Client: The target is a DUF7673 domain-containing protein from Ectothiorhodospira haloalkaliphila, possibly just one domain of it, and the binder is a 65-residue minibinder.

Target sequence: MNPDALADPMEQDDTQWQRTQAAREAAGLPALMRLFEVAQTHGGQAATVRRFLLGLYNGDAWPMNLNDLRGLDPSIQADVLAVLAMDMSPRREIHHYVAGAEALLRAWWQRHAKP

Starting binder: MSEKTREVYHFILSLAESGNPSPEDIAEGRRLVRRLQREVEEGKNGSEEEIATLEMLAGVLDRLQ

Structure prediction before any mutation:
Amino acid sequence: MNPDALADPMEQDDTQWQRTQAAREAAGLPALMRLFEVAQTHGGQAATVRRFLLGLYNGDAWPMNLNDLRGLDPSIQADVLAVLAMDMSPRREIHHYVAGAEALLRAWWQRHAKP
Amino acid sequence: MSEKTREVYHFILSLAESGNPSPEDIAEGRRLVRRLQREVEEGKNGSEEEIATLEMLAGVLDRLQ
């Protein structure tokens, strides 16, 4: 590589972003599917994961208490981190990566919004 | 989700994680999802969450093709 070719930072940044995002999606998409499965189980971990996913969907409506993540099993914590990494500079909104995800999130929203 | 749907969920997720699922396994996944969707349409214990989950699984299979 020509050292002077590095003087085109816009092209280098885009290529680096593409590689980084591809790696994040490779880990993040399976992690997201595992979190959607956990979110549909019973108990406190499921409730925390639902709130996390709702927070990614609409943070204004669903603020997340980050301390709650400490109660998750380590494997679920790893999945949360992988999804967050994917969502830092995402190609699309979190609910657009997985068909049907928005319908599920909206069903949870309606149920939780009316305690 | 129903126990039947959870089993299909795990099967399809394993296909996605394998990196190179066979066309036979993809076709089996589609058959399983369509059967569950038909059962929901026939009024066999379908919730909004069950419908959405089946849509997610169909979308995963579409991505694997």

What is the site like?

Consultant: It is mostly helical, with a stretch of loop. The target presents nonpolar L29, M33, F36, V98 and L104 alongside charged E25, R34 and E37, and the binder meets it with helices 1 and 3. Every structure and outcome here is a prediction, and no affinity is measured. Each design makes swaps in the template, the best binder so far.

Client: What does R63W, in helix 3, do to the starting binder?

Consultant: Predicted binding is sharply reduced. R63 only grazes the target's L29, and with tryptophan no reliable complex emerges. The bulky ring may fit poorly, but so faint a contact doesn't explain the loss.

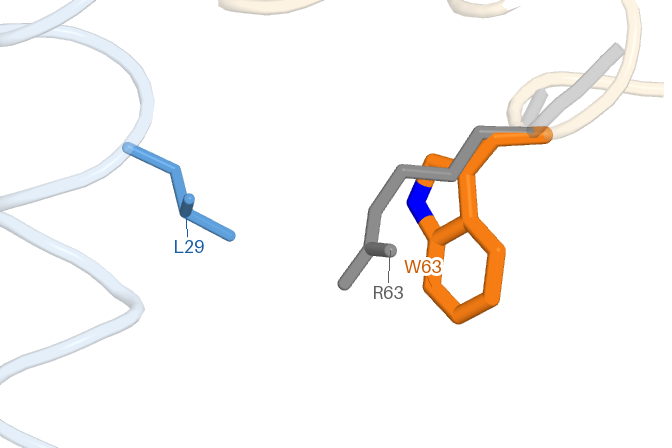
R63W near the target's L29, with the old side chain gray, the new one orange and target residues blue. Dashes in these pictures mark polar contacts in a single prediction; a bond that most other predictions lack is treated as absent in the text.

Client: And R6L, in helix 1?

Consultant: Computed binding goes down steeply. R6 forms a salt bridge with the target's E37, which uncharged leucine cannot make. The binder's placement becomes uncertain, suggesting that this pair helps anchor it.

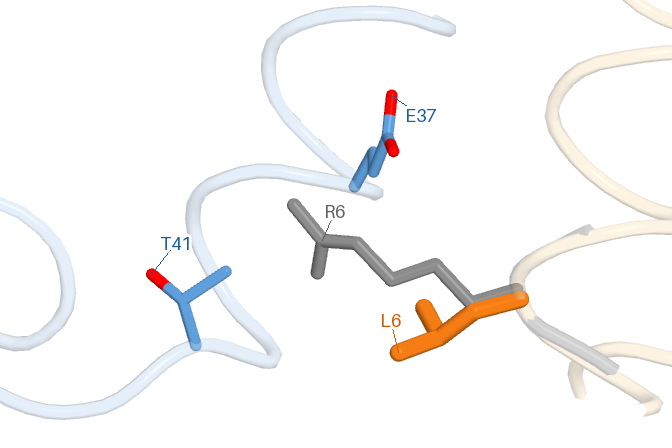
R6L beside the target's E37 and T41.

Client: What about M1E with T53A?

Consultant: The modelled interaction gets much weaker, with no dependable pose. In the template, M1 at the binder's tip rests against the target's Q40, and T53 in helix 3 hydrogen-bonds to it. Alanine lacks the hydroxyl for that bond, though either swap could be responsible.

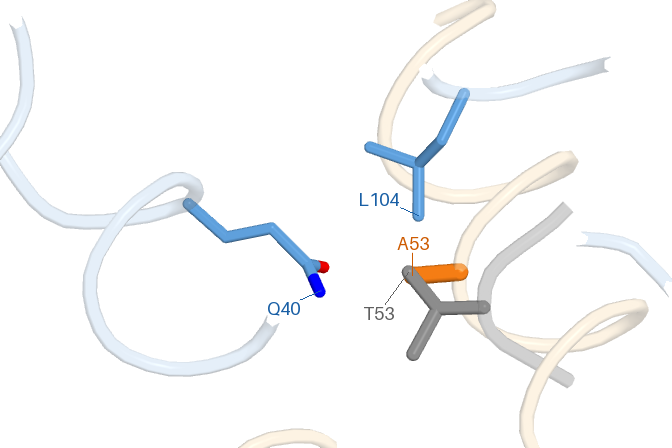
T53A with the target's Q40 and L104.

Client: How do R6K, E17W and E55N fare together?

Consultant: Predicted binding is far weaker, and the arrangement is unresolved. Lysine keeps the charge that pairs with the target's E37 but has a shorter reach. Tryptophan cannot replace the salt bridge from E17, in helix 1, to the target's R34. E55, in helix 3, only skims the target's A99 and G100. The effects can't be separated.

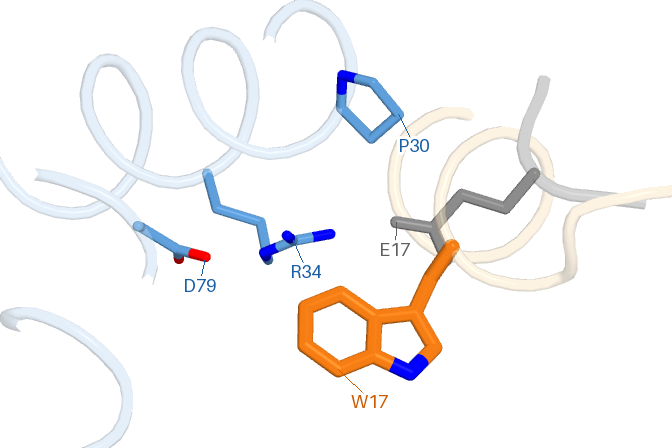
E17W with the target's P30, R34 and D79.

Client: Suppose we combine E17D, E48P and R63H.

Consultant: Predicted binding is essentially unchanged, so the template stays. The shorter D17 gives up the bridge to the target's R34 and lies against P30. P48, in helix 3, loses a faint contact with the target's A107, and the binder's M56 leaves V98. Meanwhile H63 packs against the target's L29 and hydrogen-bonds to the Y97 backbone. Gains and losses may cancel.

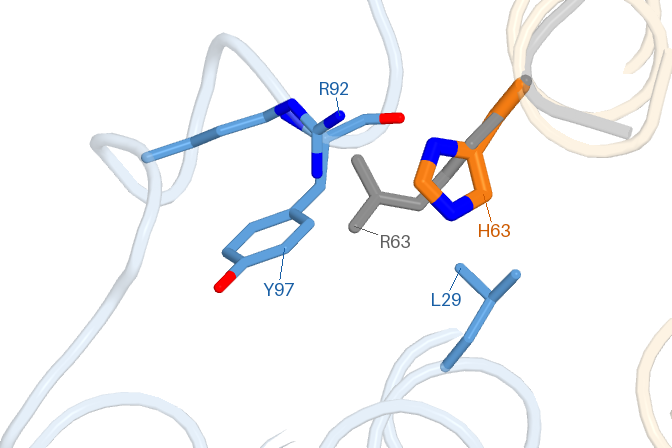
R63H among the target's L29, R92 and Y97.

Client: What happens with E17A alone?

Consultant: Computed binding drops heavily, and no convincing complex forms. Alanine removes the salt bridge to the target's R34. Since the aspartate design holds up without that bridge, a nearby negative charge may be enough, although its other swaps could be compensating.

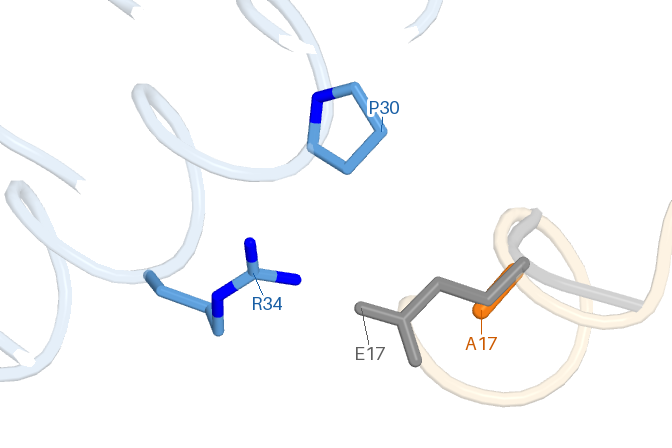
E17A facing the target's P30 and R34.

Client: And S22A, in a binder loop?

Consultant: Predicted binding is improved, and this becomes the template. Neither serine nor alanine touches the target consistently, so direct contacts don't explain the gain.

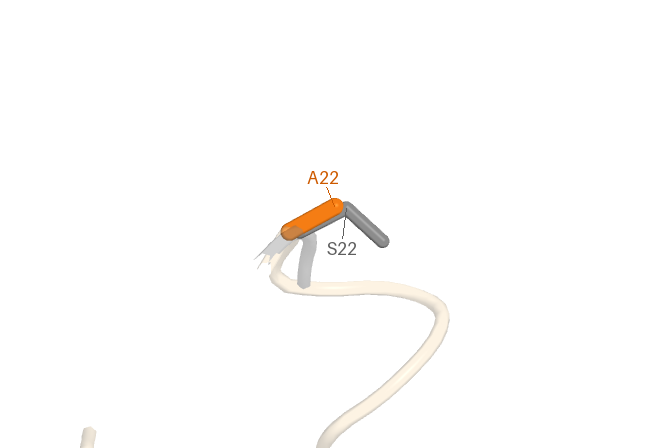
S22A, with no target residue close enough to be drawn.

Client: What does M56N do in helix 3?

Consultant: The modelled interaction gets far weaker. M56 nestles against the target's F36, V98 and G100, and its backbone hydrogen-bonds to that of A99. With asparagine there is no trustworthy pose, probably because a short polar side chain suits this greasy patch badly.

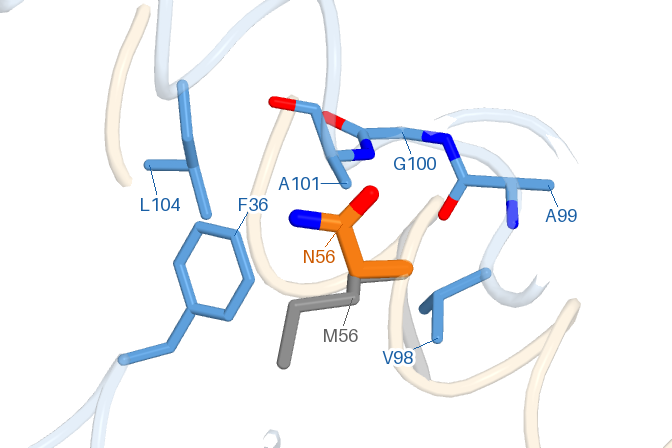
M56N amid the target's F36, V98, A99 and G100.

Client: How about E17K, R63E and Q65E?

Consultant: Predicted binding is greatly reduced. K17 still touches the target's P30, but puts a positive charge beside R34, where there was a salt bridge. In this template R63 pairs with the target's E25 while sitting near positive R91 and R92; E63 pairs with R92 instead, and both touch Y97. The binder's terminal residue 65 makes no lasting contact either way, and its M56 loses the backbone bond to A99. Repulsion at 17 is a plausible cause, but it isn't isolated.

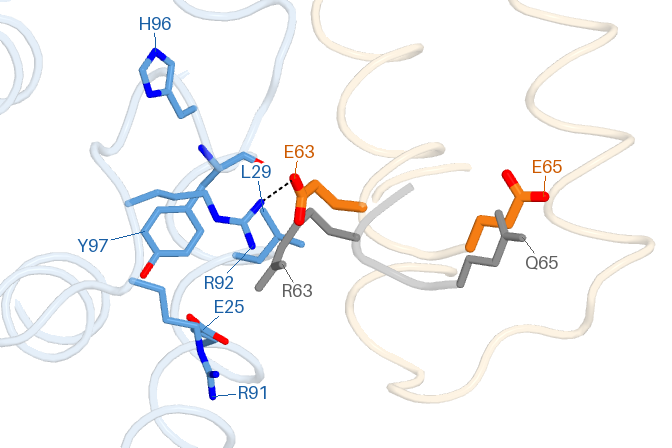
R63E and Q65E, with target residues including E25, R91, R92 and Y97.

Client: What comes of M56L with R63Y?

Consultant: Computed binding goes up, and both swaps enter the template. L56 keeps the target's F36 and V98, trading G100 and the A99 backbone bond for A101. Y63 hydrogen-bonds to the target's E25 and lies against L29 and R92. Leucine preserves the nonpolar packing, while tyrosine reaches E25 without crowding positive charges together. Either or both may help.

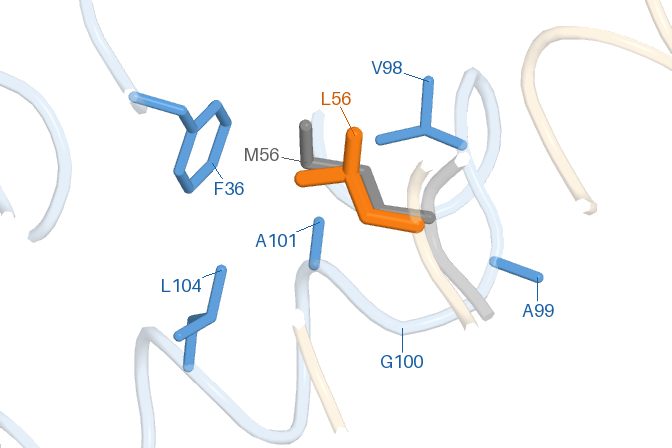
M56L with the target's F36, V98, G100 and A101.

Client: And L56R with G59R, both in helix 3?

Consultant: Predicted binding is much weaker, with the binder's position left in doubt. Arginine at 56 would push a charge into the target's F36, V98 and A101 patch. G59 lightly brushes the target's Y97 and A99, where a long side chain may lack room. Either could be disruptive.

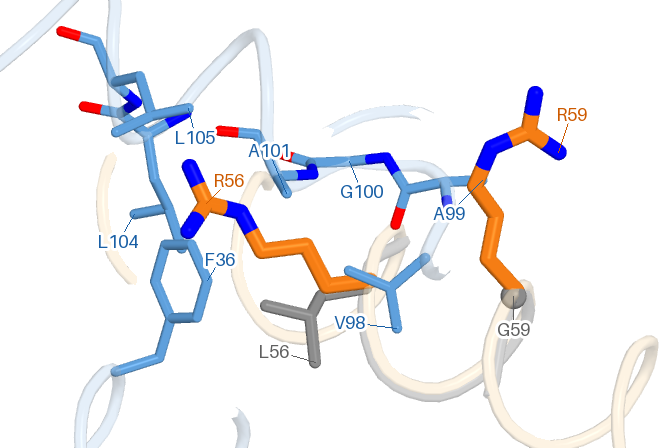
L56R and G59R near the target's F36, V98, A99 and A101.

Client: What about E48F, E55N and L64F, along the same helix?

Consultant: The modelled interaction gets stronger, so all three are carried forward. E48 hardly reaches the target's A107, whereas F48 covers A103 and A107, though the binder's A52 loses A103. F64 turns a glancing contact with the target's L29 into real packing. N55 stays marginal, near the target's A99 and G100. Covering more nonpolar surface is a likely reason, but no single swap can take the credit.

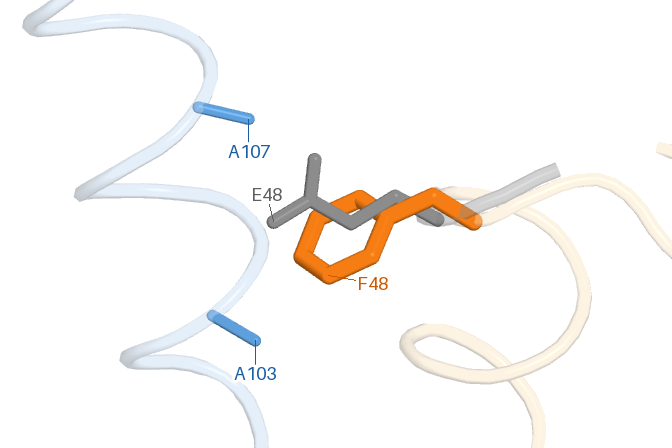
E48F beside the target's A103 and A107.

Client: How does neighboring E49R fare?

Consultant: Computed binding goes down sharply. R49 keeps the contact with the target's L104 and adds W108, but brings its positive charge close to R111. The binder's T53 also loses its hydrogen bond to Q40, and its V60 trades V98 for L29. Repulsion may be nudging helix 3 out of place.

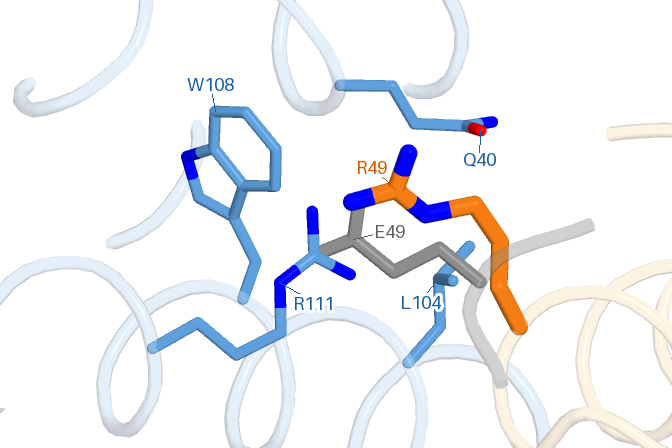
E49R with the target's Q40, L104, W108 and R111.

Client: And R6E together with E17M?

Consultant: Predicted binding is reduced by a wide margin. The binder shifts, neither new residue holds a contact, and the salt bridges to the target's E37 and R34 disappear. The binder's I12, A16 and Y63 also lose their packing against M33, P30 and E25, respectively. Those charge pairs probably help position helix 1.

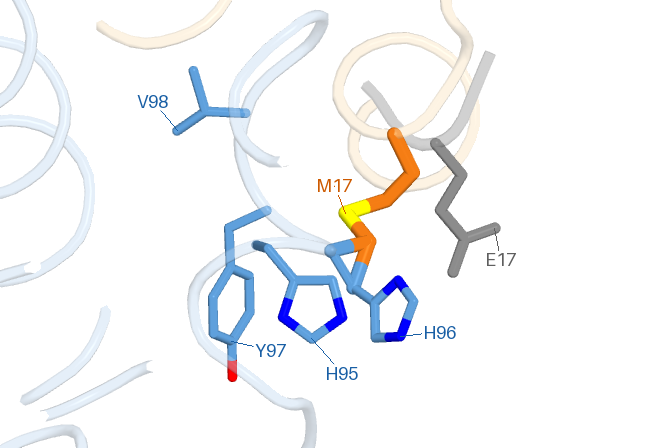
E17M, with the old binder laid onto the new pose and the target's H95, H96, Y97 and V98 drawn.

Client: What does V60I do in helix 3?

Consultant: Predicted binding is weaker. V60 sits against the target's M33 and V98. Isoleucine keeps M33 but exchanges V98 for L29, and the binder's L56 loses A101. One extra carbon seems enough to disturb a snug fit.

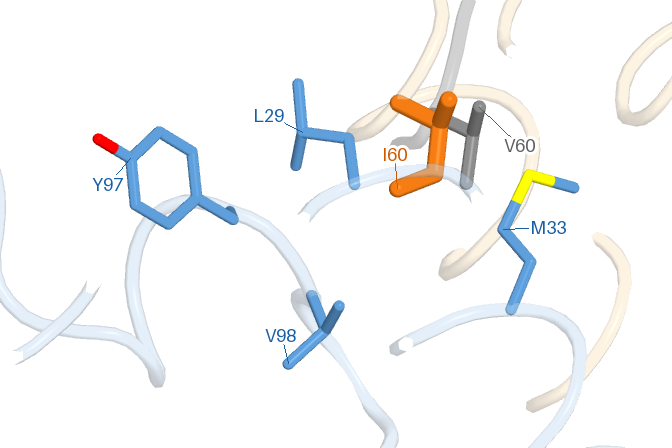
V60I among the target's L29, M33 and V98.

Client: What about Y9F, in helix 1, with Y63Q?

Consultant: The modelled interaction gets weaker. F9 still lies against the target's M33 and E37, but has no hydroxyl to bond with the M33 backbone. Q63 keeps the target's L29 and Y97 and gains a hydrogen bond to the Y97 backbone, yet loses E25. The binder's F64 also comes away from L29. Either tyrosine, or both, may matter.

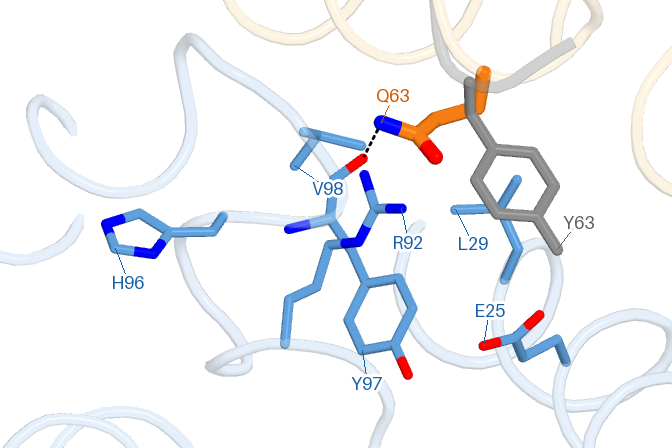
Y63Q with the target's E25, L29 and Y97.

Client: Which design is best overall?

Consultant: The template carrying S22A, E48F, E55N, M56L, R63Y and L64F. Its predicted binding is far stronger than the starting binder's, and its interface is modelled with confidence.

Final binder: MSEKTREVYHFILSLAESGNPAPEDIAEGRRLVRRLQREVEEGKNGSFEEIATLNLLAGVLDYFQ

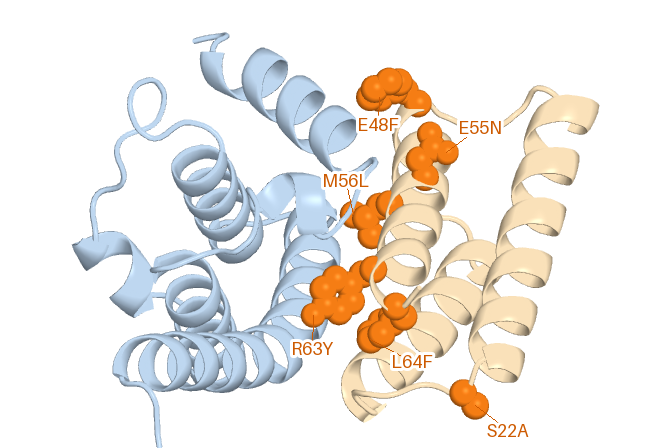
The final complex, with the target pale blue, the binder pale orange and side chains that differ from the start as orange spheres.

Client: So what does this target want from a binder?

Consultant: The predictions favor a nonpolar center with matched charges around it. On helix 1, that means arginine at 6 for the target's E37 and an acidic residue at 17 near R34, with the binder's Y9, I12 and L13 covering M33.

On helix 3, they favor leucine or methionine at 56 against the target's F36 and V98, valine at 60, and glutamate at 49. With less certainty, since these were changed in groups, they favor threonine at 53 for the target's Q40, tyrosine at 63 for E25, and phenylalanines at 48 and 64 over the target's A103, A107 and L29.

They argue against positive charge facing the target's R34 or R111, losing the positive charge at binder position 6, polar or charged residues at 56, extra bulk at 60, and tryptophan at 63.